Biochemist: The target is a Ppx/GppA phosphatase domain-containing protein from Pseudomonadota.

Target sequence: MSITLHIGQEQTTVTSDASTLVLDLGSTRTAHAFFRHTPPTLGELENAIMAVEDEVTRARSLVAGDPTLETTGMAIREIALLAGVRDQPVMELSIEAVERMFDLLAALVQGRPASSAGLPNTREFAATLLILREFMHHLQFAAIRIADTDA

Starting minibinder: SLDEEVRQFVYDFLYQFRWFYEMRFKRLLEKAESGSLTEEDVREFIEAFRRFIEREVERFERRLREQ

Predicted structure:
């Protein structure tokens, strides 16, 4: 059994065989709701973390059967490529890699020199990465499988 | 069950606290050790820590009610 995660601009959907749950999270929606600065301030990121956690945990009932996590979204594929996952038709992005990416974002937020390690400096990227991190952690997914959209 | 709710809360809390520690506690200590600490730094830390704890307690209480 699988669950499909799609992080869109205005909505995030969690789709099982039986149903789709719509979360009020999105790259644009979340960025505009919480981030006034580019990069976000630490306080803005902290506020967003709290709200995103509350929202992603709404999906707990859909994941009760230990499903696999999948996506075809280009935003998550971009995160995987930046994290060093080999570019191939089907990729896998581990929670450990997502955490490393989030640590780089944190460094950017704090103005550290390593912040330019190739991360997009946009509020939308920060929001997308945050949503993915919170979803995978709190719903206990070790990895997300990224399929080719043209397949 | 109460056991499962406590385990889940502790799992979630420790995850967010580790990040909060790295971003706020460590930074505050670094400034104190380098002599660059300001009163505003301390005020910001206190506000952020209070908000973090209040949020985590509220979340735990909410989850217990939903049992």
């Amino acid at each position: 059994m699988s669950i499909t995660l799609h992080i869109g601009q205005e909505q995030t959907t969690v789709t099982s065989d039986a149903s789709t749950l719509v979360l009020d999270l999105g790259s644009t929606r979340t960025a505009h709701a919480f981030f006034r600065h580019t990069p976000p301030t630490l306080g803005e990121l902290e506020n967003a973390i709290m709200a995103v956690e509350d929202e992603v945990t709404r999906a707990r009932s859909l994941v009760a059967g230990d499903p696999t996590l999948e996506t075809t979204g280009m935003a998550i594929r971009e995160i995987a490529l930046l994290a060093g996952v080999r570019d191939q038709p089907v990729m896998e992005l581990s929670i450990e890699a997502v955490e490393r990416m989030f640590d780089l974002l944190a460094a950017l937020v704090q103005g550290r020199p390593a912040s330019s390690a190739g991360l997009p400096n946009t509020r939308e990227f920060a929001a997308t990465l945050l949503i993915l991190r919170e979803f995978m952690h709190h719903l206990q997914f070790a990895a997300i499988r990224i399929a080719d959209t043209d397949a | 069950s109460l056991d499962e709710e406590v385990r889940q809360f502790v799992y979630d809390f420790l995850y967010q606290f580790r990040w909060f520690y790295e971003m706020r506690f460590k930074r505050l200590l670094e400034k104190a050790e380098s002599g660059s600490l300001t009163e505003e730094d301390v005020r910001e830390f206190i506000e952020a820590f209070r908000r973090f704890i209040e949020r985590e307690v509220e979340r735990f209480e909410r989850r217990l009610r939903e049992q």

Structural biologist: All structures here, and all verdicts on whether binding rises, falls or holds, are computed rather than measured.

Biochemist: The first candidate changes Trp19 to Phe in the binder's first helix, where it rests against target Leu42, Leu45, Ile49 and Phe102. What happens?

Structural biologist: The substitution is computed to be favorable and becomes the running best. Phenylalanine touches the same residues, so contacts alone don't explain the gain; perhaps the smaller ring fits this hydrophobic patch more comfortably.

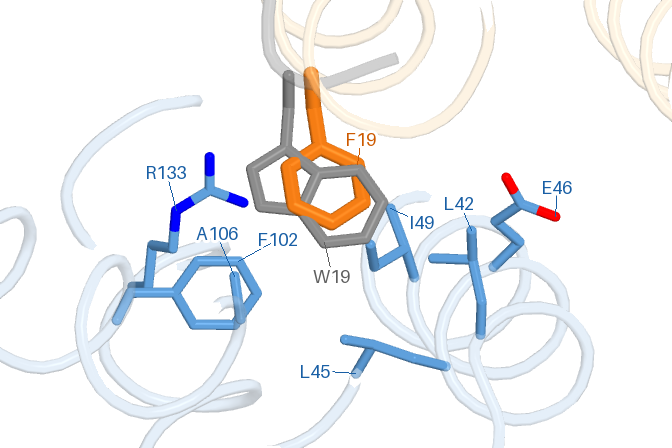
Trp19 to Phe near target Leu42, Leu45, Ile49 and Phe102, with the old side chain gray, the new orange and target residues blue. Each close-up shows one of several predicted models, with close polar atoms joined by dashes; only those that persist from model to model count as bonds in the text.

Biochemist: What about Phe19 to Gln with Arg24 to Ala? Phe19 covers that patch, while Arg24 touches target Leu42 and forms a salt bridge with Glu46.

Structural biologist: The calculation strongly disfavors the pair, and no reliable bound arrangement emerges. Losing both hydrophobic cover and a salt bridge could explain it, though their shares can't be separated.

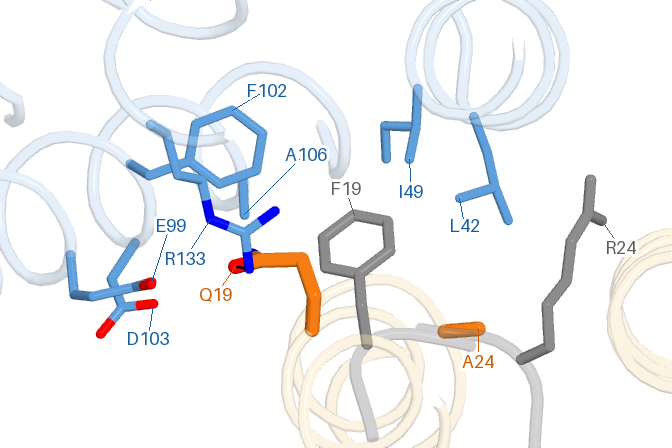
Phe19 to Gln and Arg24 to Ala, with target Leu42, Ile49 and Phe102.

Biochemist: Next, Tyr15 to Phe and, in the second helix, Arg62 to Ser. The tyrosine lies against target Glu99, Arg133 and His137, hydrogen-bonding to the first two; the arginine pairs with target Asp54.

Structural biologist: They are computed to be neutral, so the running best stands. Phe15 keeps the packing without the hydrogen bonds, and Ser62 makes no lasting contact. New hydrogen bonds, from binder Asp12 to target His137 and binder Gln16 to target Arg133, may compensate.

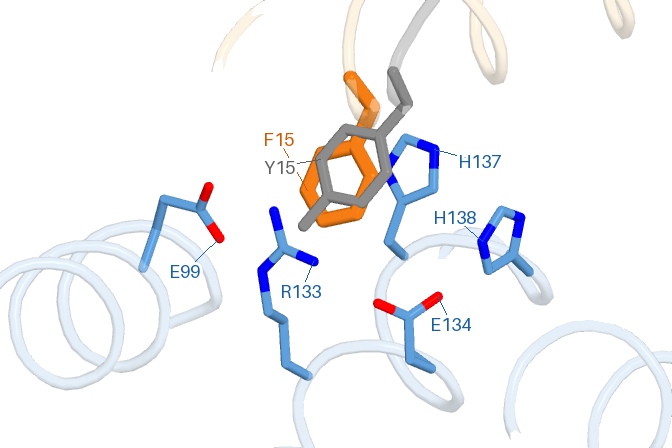
Tyr15 to Phe beside target Glu99, Arg133 and His137.

Biochemist: And Arg18 to Lys? The arginine sits near the target's similarly charged Arg133.

Structural biologist: The calculation is indifferent, and Arg18 stays. Lysine keeps the charge and finds no stable partner, suggesting a peripheral position.

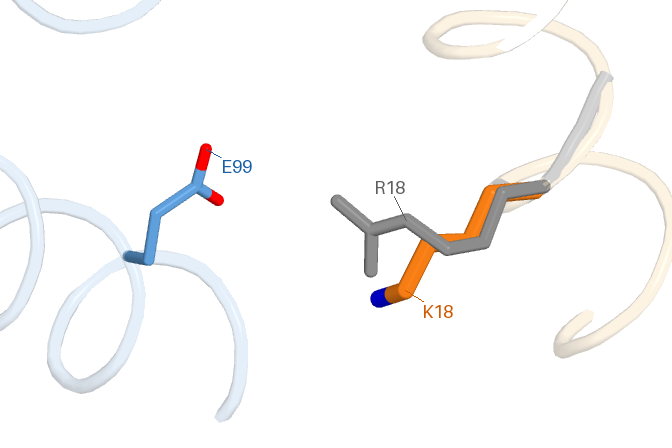
Arg18 to Lys near target Glu99.

Biochemist: Tyr11 touches target His137 and Gln140 and hydrogen-bonds to the His137 backbone. How does Tyr11 to Gln fare?

Structural biologist: It is computed to be neutral and isn't kept. A hydrogen bond to target Gln140 replaces the ring's contacts, perhaps an even trade.

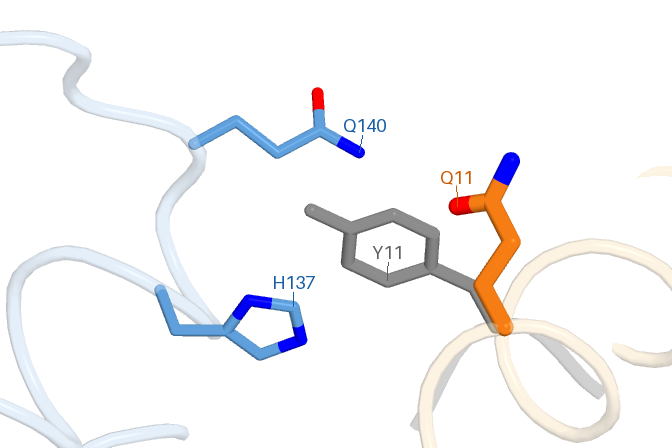
Tyr11 to Gln beside target His137 and Gln140.

Biochemist: And Tyr11 to Ala, starting from those same tyrosine contacts?

Structural biologist: Again the calculation shows no preference, and tyrosine remains. Alanine has no persistent target contact, so this position apparently contributes little.

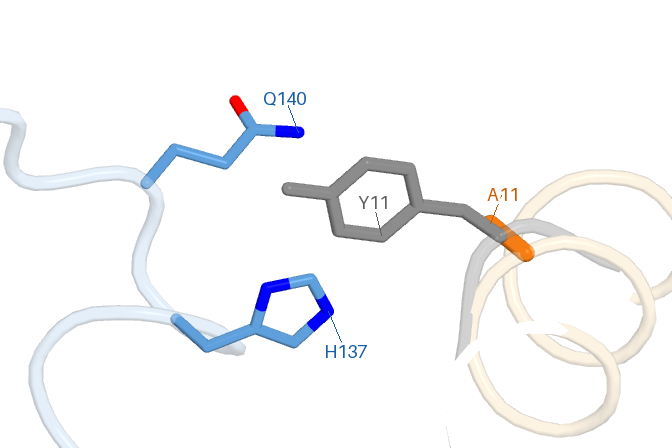
Tyr11 to Ala beside target His137 and Gln140.

Biochemist: Now Met23 to Leu with Arg24 to Tyr. Met23 touches target Leu42, Ala106 and Gln110, with a backbone hydrogen bond to the last; Arg24 meets target Leu42 and Glu46.

Structural biologist: This candidate is computed to be highly unfavorable, with no dependable placement on the target. Branched leucine may fit poorly, and tyrosine cannot form the salt bridge; either could be responsible.

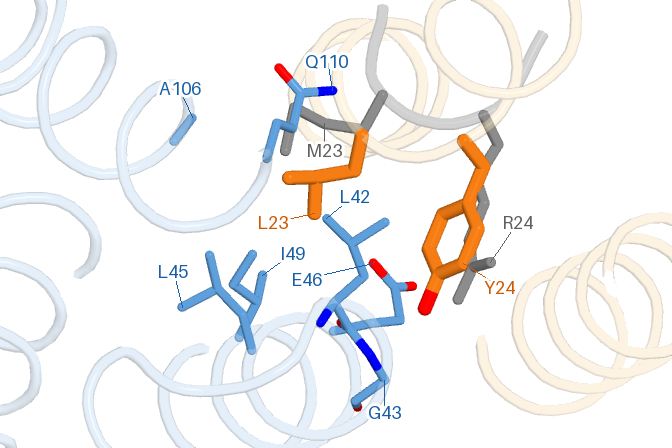
Met23 to Leu and Arg24 to Tyr, with target Leu42, Glu46, Ala106 and Gln110.

Biochemist: What of Gln16 to Asn with Arg59 to Tyr? Gln16 hydrogen-bonds to target Glu53, Glu134 and His138, and Arg59 forms a salt bridge with that Glu53.

Structural biologist: The pair is disfavored by the calculation and dropped. Asn16 reaches only target Glu53, while Tyr59 lies against Glu53 and Asp54 without a charge. Binder Arg63 also loses its bridge to target Glu53. The thinner polar network is a plausible cause.

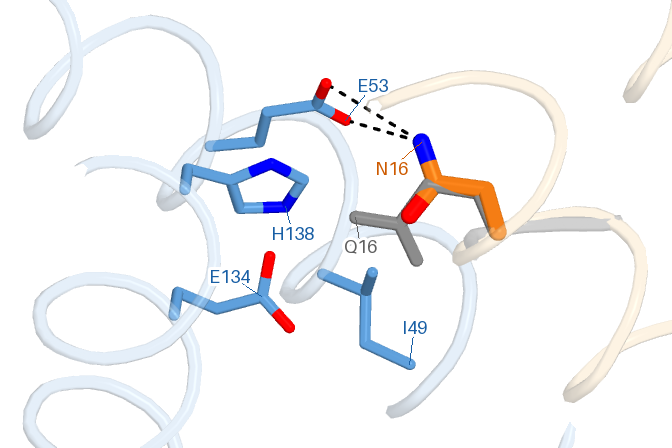
Gln16 to Asn among target Glu53, Glu134 and His138.

Biochemist: Then Phe19 to Met with Arg63 to Thr? Phe19 occupies the hydrophobic patch, and Arg63 pairs with target Glu53 while lying near target Arg60.

Structural biologist: Together they are computed to be very unfavorable. Met19 retains only target Phe102, Thr63 has no regular partner, and binder Met23 loses its contact with target Ala106. A flexible chain may cover the patch less well than a ring, although the lost salt bridge could also matter.

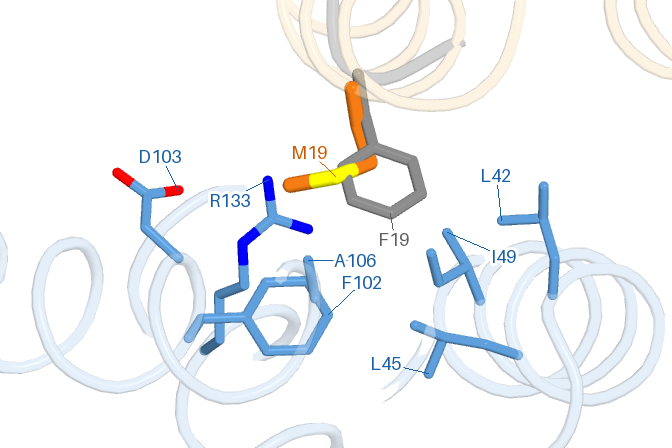
Phe19 to Met near target Leu42, Leu45, Ile49 and Phe102.

Biochemist: Consider Arg55 to His with Glu56 to Arg. Arg55 leans on target Met50, and Glu56 sits close to target Glu53.

Structural biologist: The calculation strongly favors this candidate, making it the running best. His55 keeps the Met50 contact and hydrogen-bonds to target Asp54, while Arg56 forms a salt bridge with target Glu53. Turning repulsion into attraction probably helps, though neither substitution is assessed alone.

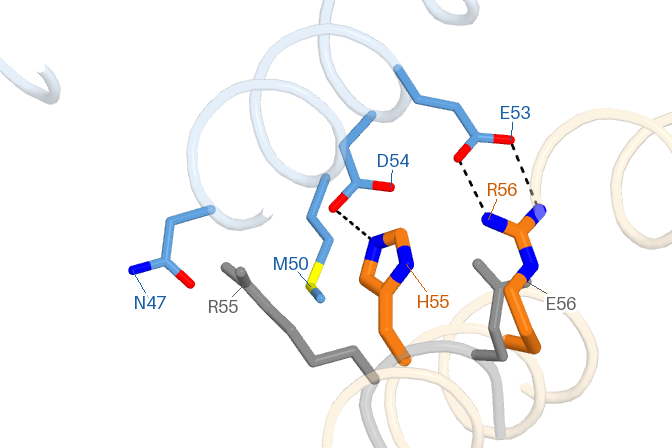
Arg55 to His and Glu56 to Arg, facing target Met50, Glu53 and Asp54.

Biochemist: Arg59 now bridges target Glu53 and Asp54, close to target Arg60. What does Arg59 to Leu do?

Structural biologist: It is computed to be neutral and isn't adopted. Leucine still touches target Glu53. Relief from the nearby positive charge, plus new hydrogen bonds from binder Gln8 and His55 to the target backbone, may offset the missing bridges.

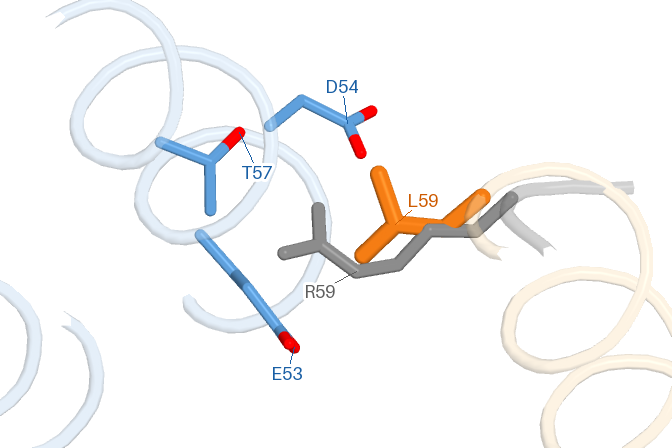
Arg59 to Leu beside target Glu53, Asp54 and Thr57.

Biochemist: How about Arg18 to Lys with Phe52 to Asp? Arg18 is near target Arg133, and Phe52 only grazes target Met50.

Structural biologist: That combination is heavily disfavored by the calculation. Lys18 has no firm contact, and Asp52 still just brushes Met50. Since Lys18 alone was neutral earlier, aspartate is the likelier cause, perhaps by disturbing the packing between the binder's helices or adding charge near an acidic surface.

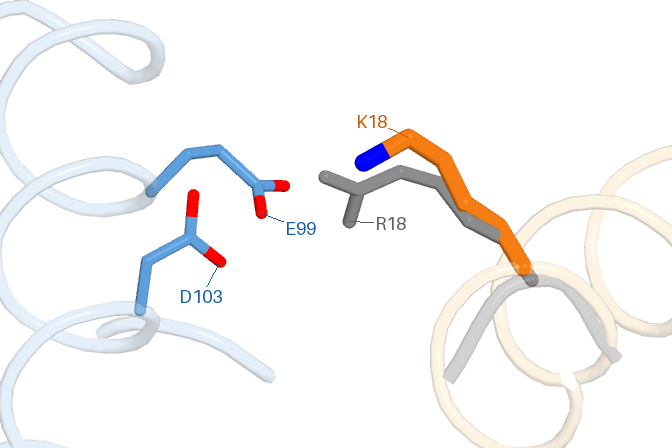
Arg18 to Lys near target Glu99 and Asp103.

Biochemist: Next come Tyr15 to Leu and Arg27 to Gly. Tyr15 contacts target Glu99, Arg133 and His137; Arg27 hardly reaches target Gln110.

Structural biologist: The computed effect is negligible, and neither is kept. Leu15 still lies against target Arg133 and His137, and Gly27 makes no sustained contact. Nonpolar packing may be enough at position 15.

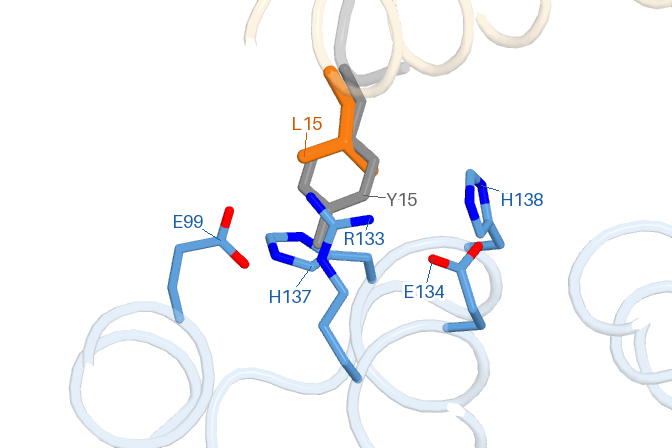
Tyr15 to Leu beside target Glu99, Arg133 and His137.

Biochemist: And Gln8 to Asn with Glu22 to Lys? Gln8 rests on target Arg60, while Glu22 skims target Gln110.

Structural biologist: These are computed to be favorable, and both enter the running best. Asn8 keeps the Arg60 contact, Lys22 gains a salt bridge with target Asp103, and binder Phe19 now reaches target Ala106. The new charge pair is a likely contributor, but it isn't isolated.

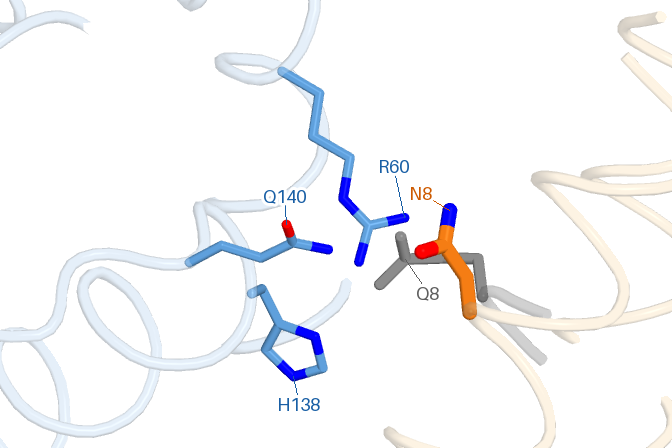
Gln8 to Asn near target Arg60, His138 and Gln140.

Biochemist: What about Asp12 to Ser with Tyr15 to Lys? Asp12 pairs with target Arg60 and hydrogen-bonds to His137 and His138; Tyr15 still meets target Glu99, Arg133 and His137.

Structural biologist: The calculation disfavors them by a wide margin. Ser12 bonds to target Glu53 instead, and Lys15 touches only target His137. Losing the aspartate's network and bringing positive charge near target Arg133 could both hurt.

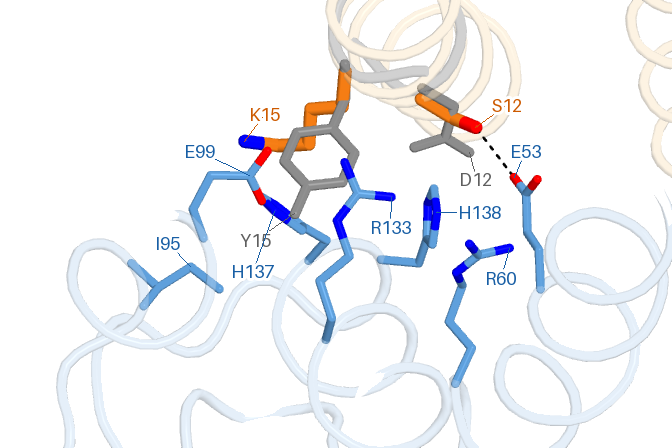
Asp12 to Ser and Tyr15 to Lys, with target Arg60, Arg133, His137 and His138.

Biochemist: Take Arg59 to Leu on this running best. The arginine touches target Glu53, pairs with Asp54 and hydrogen-bonds to Thr57, still near Arg60.

Structural biologist: Here it is computed to be unfavorable, so arginine stays. Leucine keeps only the Glu53 contact, and binder His55 shifts its hydrogen bond from target Glu53 to Asp54. The same substitution was neutral before, so the arginine's value seems to depend on its surroundings, which now include the Thr57 bond.

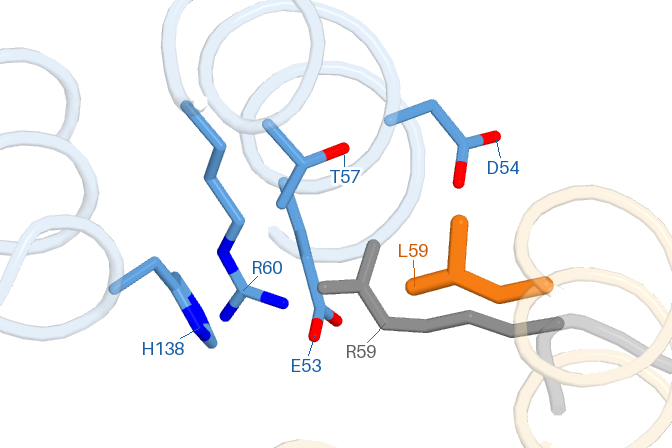
Arg59 to Leu beside target Glu53, Asp54, Thr57 and Arg60.

Biochemist: And Glu4 to Gln with Leu64 to Val? Neither residue consistently touches the target.

Structural biologist: They are computed to be neutral and are left out. The replacements make no lasting contact either, as might be expected near the binder's ends.

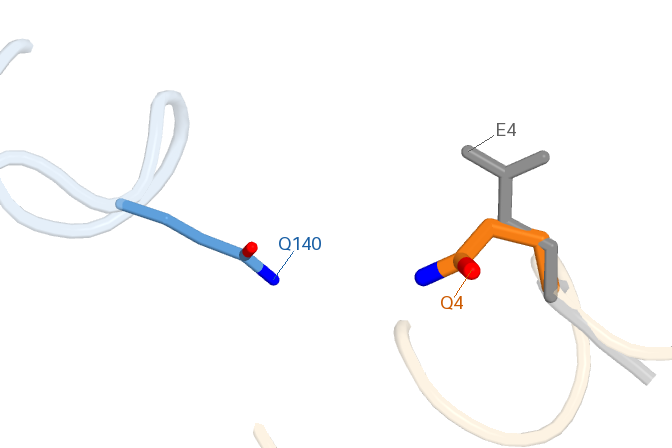
Glu4 to Gln, with target Gln140.

Biochemist: What about Phe19 to Ser with Arg59 to Asp? Phe19 covers target Leu45, Ile49, Phe102 and Ala106; Arg59 engages target Glu53, Asp54 and Thr57.

Structural biologist: The pair is sharply disfavored by the calculation. Ser19 hydrogen-bonds to target Arg133 but abandons the hydrophobic patch, and Asp59 faces the like charges of target Glu53 and Asp54. Both probably cost something.

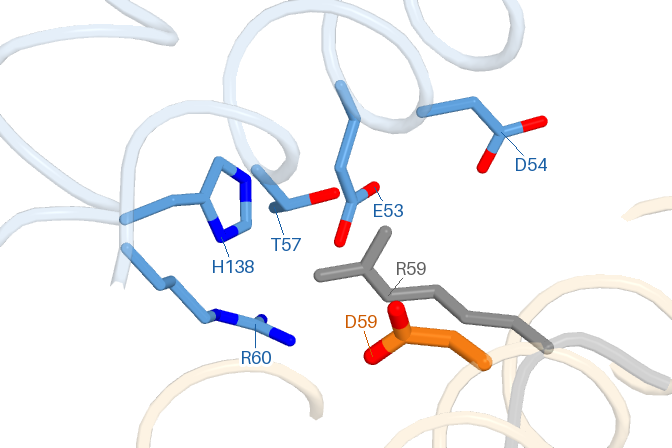
Arg59 to Asp facing target Glu53, Asp54 and Thr57.

Biochemist: Which design comes out best overall?

Structural biologist: The one carrying Gln8 to Asn, Trp19 to Phe, Glu22 to Lys, Arg55 to His and Glu56 to Arg. The calculation strongly favors it over the start, and its interface is confidently predicted.

Final sequence: SLDEEVRNFVYDFLYQFRFFYKMRFKRLLEKAESGSLTEEDVREFIEAFRRFIEHRVERFERRLREQ

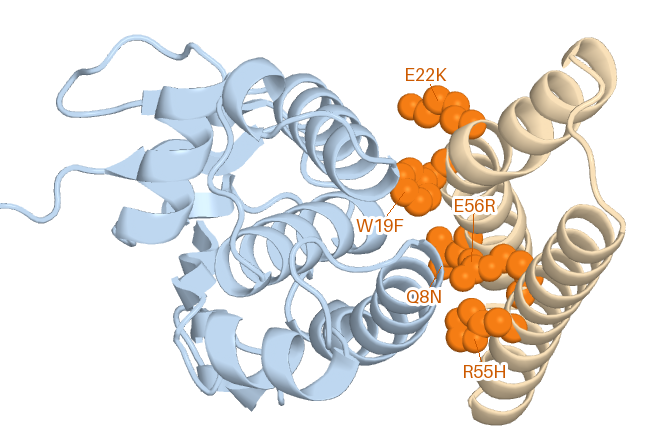
The final complex, with the target pale blue, the binder pale orange and side chains that differ from the start as orange spheres.

Biochemist: So what does this target want from a binder?

Structural biologist: The predictions favor an aromatic ring, preferably phenylalanine, at binder position 19 against target Leu45, Ile49, Phe102 and Ala106, with Met23 and Arg24 alongside. Binder Asp12 complements target Arg60 and the nearby histidines, Gln16 reaches target Glu53 and Glu134, and position 15 accepts tyrosine, phenylalanine or leucine.

They also favor positive charges facing the target's acids: Lys22 for Asp103, Arg24 for Glu46, Arg56 for Glu53 and Arg59 for Asp54, with binder His55 on target Met50. Binder positions 4, 11, 18, 27, 62 and 64 appear tolerant.

The calculations argue against polar or flexible side chains at 19, lysine at 15, and acids at 52, 56 or 59, though these warnings come from paired substitutions and remain inferences.